The surface this binder covers is mostly helical, with a loop at one edge, and it mixes charged side chains with small nonpolar patches. It belongs to a hemerythrin domain-containing protein from Actinomycetes, and the binder is a nanobody. Every structure and binding outcome described here is computed, not measured.

Target sequence: MSTDAIVLLKEDHREIKAAFRRFQETGKNAHATKGRLVEKIIELLTVHTYTENEVMYPEVRGLLPALEGDILESYEEHHVVDLLVMELAALPPEAERFDAKTAVLIENVEHHIDEEEQEWFP

Starting nanobody: QVQLQESGGGLVQAGGSLRLSCAASGSLSGIVAMDWDRQAPGKQRELVATITRFGRTYYADSVKGRFTISRDNAKNTVYLQMNSLKPEDTAVYYCNAERWLRVEDPTNYWGQGTQVTVSS

Co-folded model of the target and the binder:
């Protein structure tokens, strides 16, 4: 894994976390702003998971066979994120469960990002 | 830079309809939403309708059921269809585009406005 690729993935992670922070700081009834933020989050995650699934993970599997199980688990974590993303894309921001679903998405993605940066990128 | 040009305003009798247009040009990447706002004399500017990048729409309570925001991506144009107009809808209507270069650095671009006058 090249150092340039890791830098780019970390930059993606920073932008994703910034979007999460803006959502968490947004008032309960600011539905238009929440919609814009979730759409941006979906965009960022879609591009980022595609890059990991199609480029990074296959390369890491080939270079570090001991990580095979962790990588397969990460593919499934991306699948869960994709399902939440699909549901959020169809859910209006004023819906009863919108905030809770976004919070669960944030928690899953941050856990995944932290694991990558602390355990994989070294 | 984003440039916005409104058109379609005018004088109309109460109960009538108008369709406003907002044509966008310039650097359109990063636009996350386009809005219609209005400002009546002596009042603060208020959000009327918004449409997001994915097509989600939001309306002020005062216009729900009467106004419809829509978009033609081929023309980079956003519309506001205003039906069942009331004298209290009289205002200058402004188009706004919110563009995010970075998530924490939003920029808003405004058109010059178009007057809508609803006579009783």

Residues are numbered sequentially along each chain, without an antibody numbering scheme. Swaps always refer to the binder, and each design is made from and compared with the incumbent, the best design so far.

We begin with Y58F in CDR2, where the tyrosine rests against target H31, A32 and P93. Here's what the swap is predicted to do: it raises affinity. Phenylalanine keeps those contacts, and binder R56 now also lies against target E39. The ring seems to be what this largely nonpolar patch uses, while the hydroxyl may be awkward to bury. Y58F is carried forward.

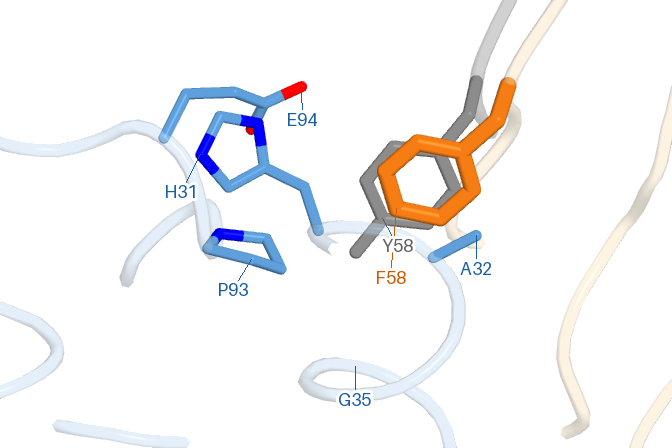
Y58F beside target H31, A32 and P93, with the old side chain gray, the new one orange and target residues blue. Here and below, any dashes link polar atoms that lie close in one sampled model; some don't hold up in repeat predictions, and the text doesn't count them.

Next is F54H+F58I. In CDR2, F54 leans on target E39 and I42 and makes a backbone hydrogen bond to E39, while F58 covers the H31, A32 and P93 patch. This variant is predicted to bind far worse. It has no reliable placement on the target, so there are no new contacts to read, and neither swap can be singled out.

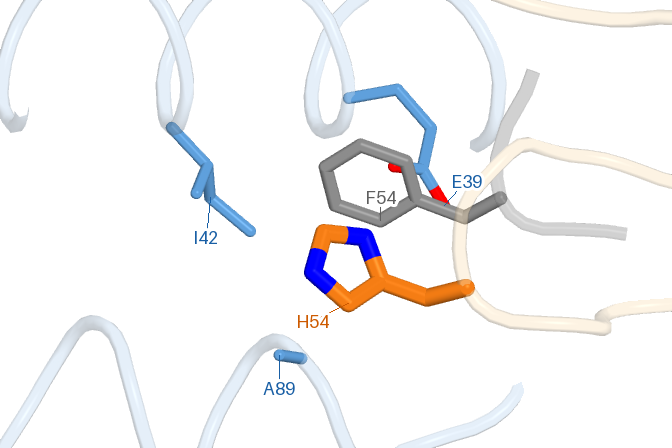
F54H near target E39, I42 and A89.

D35G+F58L changes that same F58 along with binder D35, a CDR1 residue that forms a salt bridge with target R36. This binder falls far behind the incumbent in predicted binding. Glycine makes no lasting contact, leucine only grazes target A32, and binder T50 loses its hydrogen bond to R36. Binder W100 and V103 also shed contacts. Losing the charge, the flat ring or both could be responsible.

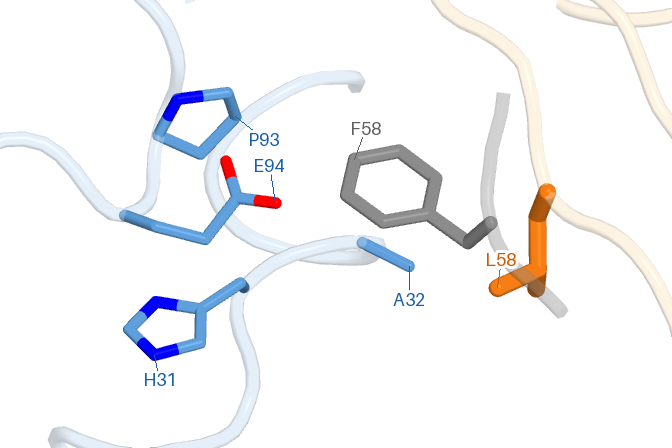
F58L near target H31, A32, P93 and E94.

F58L+R102P pairs the leucine with a swap in CDR3, where binder R102 sits near a like charge, target R14. Together they lower predicted affinity sharply, and the model cannot settle on a bound arrangement. Any relief of repulsion is evidently not enough. Proline may distort the loop, or the missing ring at 58 may again matter.

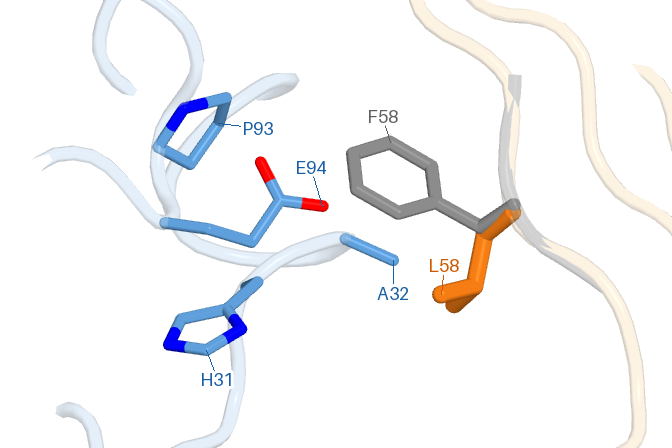
F58L near target H31, A32, P93 and E94, with the variant laid onto the earlier design's pose.

R53A shortens a CDR2 arginine that forms a salt bridge with target E43 and a backbone hydrogen bond with target E39. The variant is expected to bind about the same, so the incumbent stays. Alanine keeps the backbone bond, while the bridge goes and binder R56 no longer lies against E39. The bridge probably adds little, as is common when water competes for both charges.

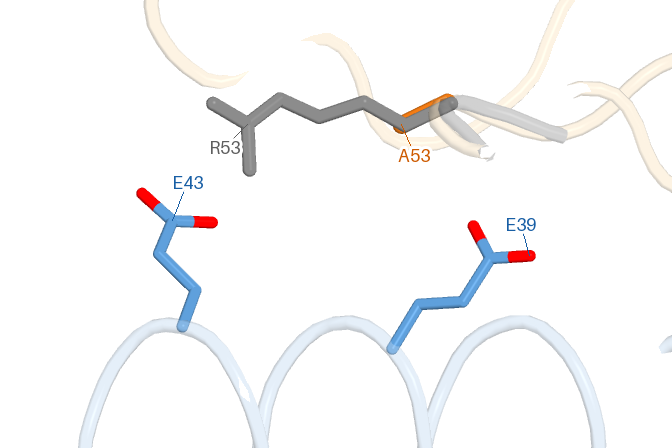
R53A near target E39 and E43.

Now take T52S+V103L. T52 in CDR2 nestles against target E39 and hydrogen-bonds to it. V103 in CDR3 fits among target E15, A19, R22 and K40, its backbone bonding to E15 and R22. This design badly underperforms the incumbent in the prediction, with no dependable docking. Both swaps look mild, but each replaces a beta-branched side chain, so shape may matter at either site.

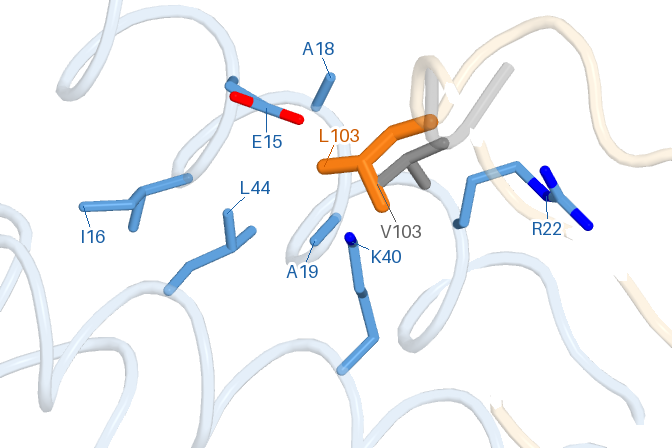
V103L among target E15, A19, R22 and K40.

A33L enlarges a CDR1 alanine that sits directly against target R36. The computed effect is a large drop in affinity, and the binder's position becomes uncertain. The likely explanation is crowding: leucine may take space that R36 needs to reach binder D35, T50 and E98.

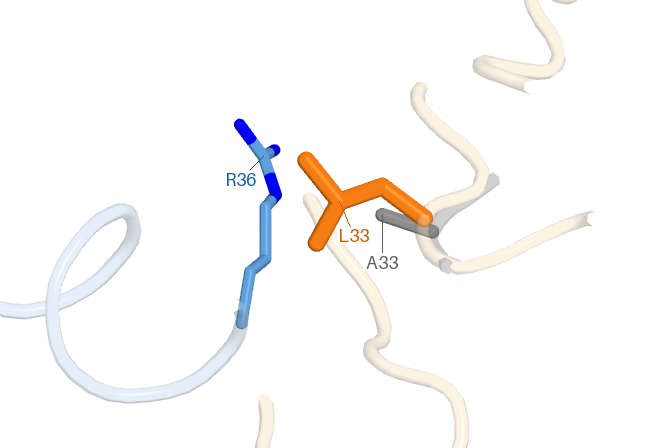
A33L beside target R36, with the variant laid onto the earlier design's pose.

A33G+M34E alters the same alanine and its neighbor M34, which has no consistent target contact. This variant is predicted to bind better. Both new residues only brush target R36, but binder T52 now lies against it, while binder R56 loses its close fit against target E39. Glycine may give R36 room, and glutamate may help through its negative charge. Their shares cannot be separated, and both enter the incumbent.

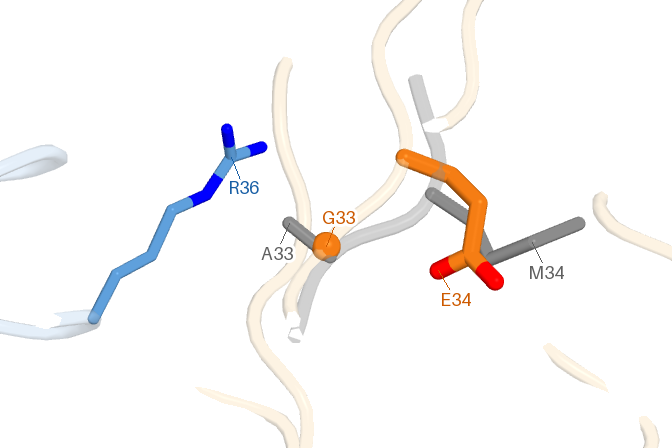
A33G+M34E beside target R36.

In D35E+R53A, the binder's aspartate starts out bridged to target R36, and its arginine by now makes only the backbone bond to target E39. This binder outperforms the incumbent in predicted binding, and both swaps are kept. The bridge and the backbone bond survive, so the contacts alone do not explain the gain. Since R53A was neutral earlier, glutamate's longer reach is a plausible cause, though that comparison used a different background.

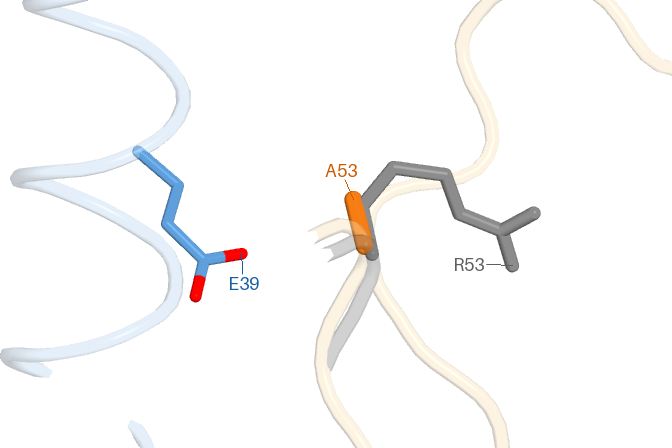
R53A beside target E39.

F54L replaces the ring that leans on target E39 and I42. Here the swap lowers predicted affinity. Leucine retains the contact with E39 and the backbone bond, but no longer reaches I42. Being nonpolar is apparently not enough, and the side chain probably has to span the gap to that isoleucine.

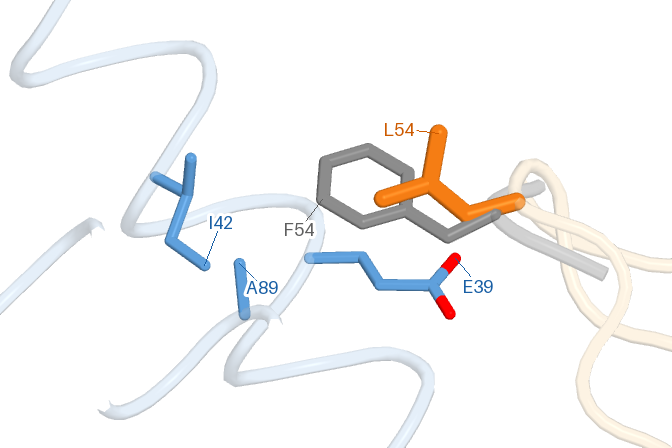
F54L near target E39, I42 and A89.

T50V+W100Q involves T50 in CDR2, which hydrogen-bonds to target R36, and W100 in CDR3, which spreads across target R22, R36, L37 and K40. The variant is modelled as binding far worse. Valine touches target A32 but has no hydroxyl for R36, and glutamine makes just a backbone bond to K40. Binder E104 also slips off target A18. Tryptophan's broad face suits the long hydrocarbon stems of arginine and lysine, so its loss is probably costly, though T50V may contribute.

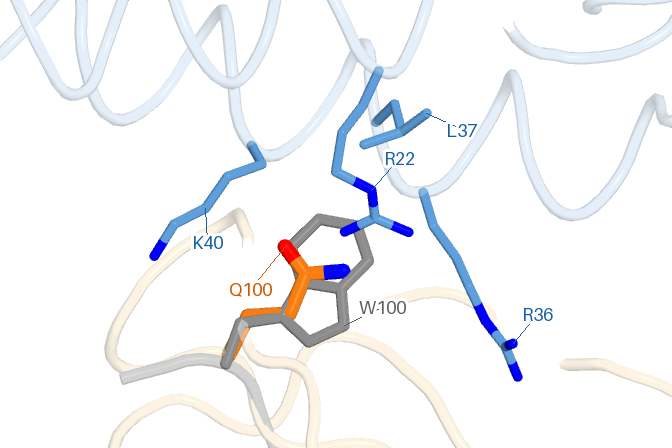
W100Q among target R22, R36, L37 and K40.

R56P replaces a CDR2 arginine that forms a salt bridge with target E39, hydrogen-bonds to the backbone of target L88, A89 and L91, and rests on target P93. This binder trails the incumbent in predicted binding. Proline manages only a faint contact with E39. Arginine probably suits the spot because it can both pair with an acid and donate hydrogen bonds to the carbonyls at a helix end, and proline can do neither.

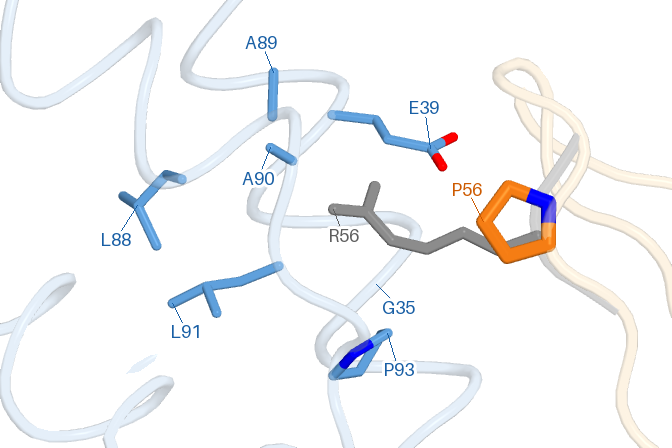
R56P near target E39, L88, A89, L91 and P93.

V32P changes a CDR1 valine that only skims target R36 and K40. The swap reduces computed affinity. Proline actually sits more snugly against R36, while binder E104 loses target A18. The contacts give no clear explanation, although proline's rigid backbone could unsettle the loop.

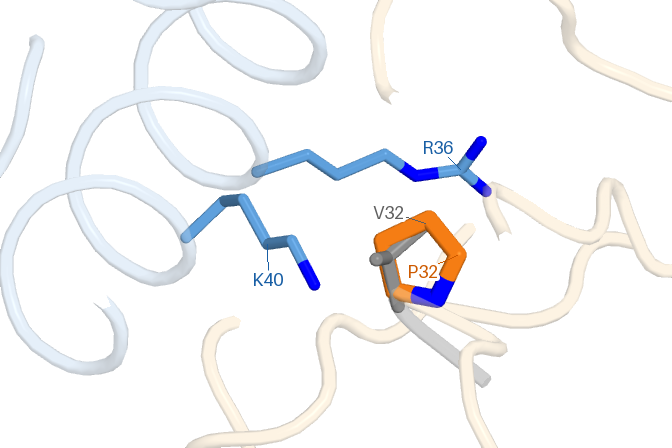
V32P near target R36 and K40.

F54W+F58Y changes both CDR2 rings. F54 contacts target E39 and I42, and F58 in this incumbent reaches target E94 as well as H31, A32 and P93. The variant is predicted to bind worse. Tryptophan keeps the old contacts and adds target A89, but tyrosine loses E94. Elsewhere, binder R56 loses its bond to target L88, and binder V103 trades target R22 and K40 side-chain contacts for A18. Restoring tyrosine undoes an earlier gain, so tryptophan is not necessarily the cause.

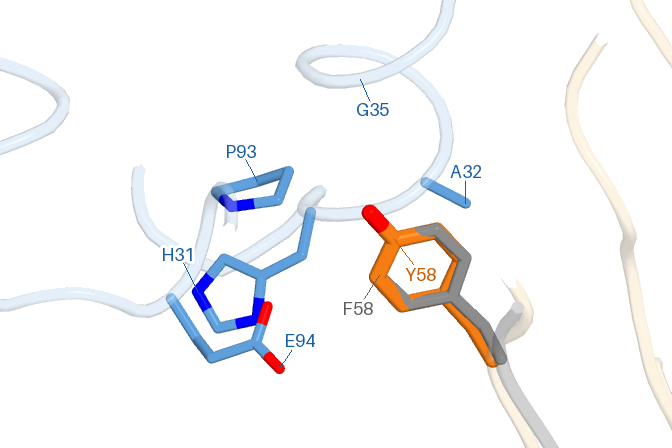
F58Y near target H31, A32, P93 and E94.

R102Q+V103R acts on CDR3, where R102 now just grazes target E15 and V103 fills its niche among target E15, A19, R22 and K40. This design falls far short of the incumbent in predicted binding. Yet new contacts appear: glutamine hydrogen-bonds to target D12 and E15, and arginine forms salt bridges with target E11 and D12. Meanwhile the niche is vacated, and binder W100 comes away from target R36. The loop seems to have shifted, exchanging a close fit for polar contacts that are worth less.

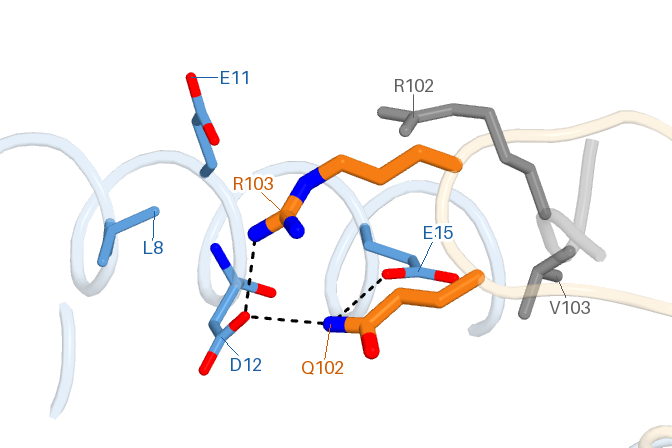
R102Q+V103R near target L8, E11, D12 and E15, with the old binder laid onto the new pose.

F54H+E104V changes the ring against target E39 and I42 and the CDR3 glutamate that rests on target A18. Predicted affinity drops steeply. Histidine keeps its contacts with E39 but misses I42, as leucine did, and valine only lightly touches target A18 and R22. Losing I42 probably contributes, as might removing an acid near the positive R22, but the swaps are not separated.

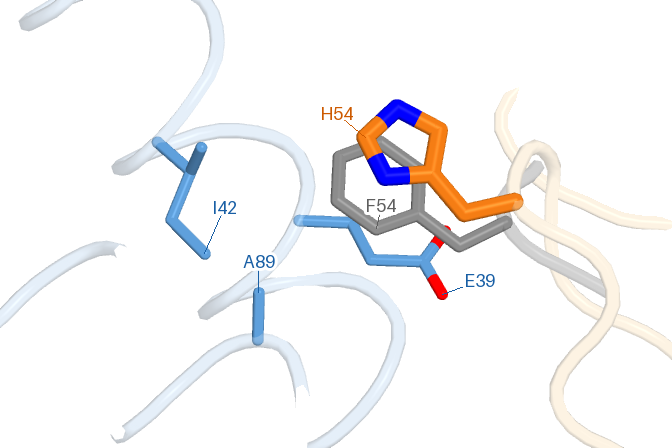
F54H near target E39, I42 and A89.

The best design overall carries A33G+M34E+D35E+R53A+Y58F. It is predicted to bind far better than the starting nanobody, and its interface is modelled with confidence.

Final nanobody: QVQLQESGGGLVQAGGSLRLSCAASGSLSGIVGEEWDRQAPGKQRELVATITAFGRTFYADSVKGRFTISRDNAKNTVYLQMNSLKPEDTAVYYCNAERWLRVEDPTNYWGQGTQVTVSS

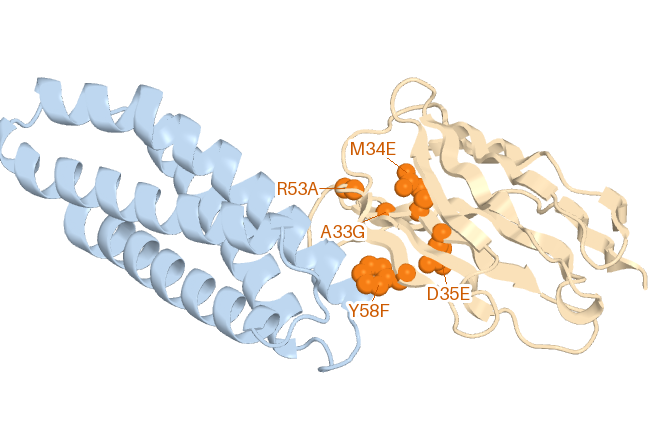
The whole final complex, with the target pale blue, the binder pale orange and side chains that differ from the start as orange spheres.

The predictions favor a binder built around target R36 and E39. For R36, that means acids at binder positions 35 (glutamate in the best design) and 98, a hydroxyl at 50 and very little bulk at 33, here glycine with glutamate beside it. For E39, it means threonine at 52, backbone hydrogen bonds from 53 and 54, and arginine at 56, which also holds the target backbone around L88 to L91. The side chain at 53 appears dispensable.

Around that polar center, the predictions favor close-fitting nonpolar groups: phenylalanine at 54 reaching target I42, phenylalanine at 58 over target H31, A32 and P93, tryptophan at 100 across target R22, R36, L37 and K40, and valine at 103 beside target A19. The evidence for 35, 50, 52, 100 and 103 comes from paired swaps, and 98 is never varied. The predictions argue against bulk at 33, proline at 32 or 56, giving up the rings, and trading a snug CDR3 fit for extra salt bridges.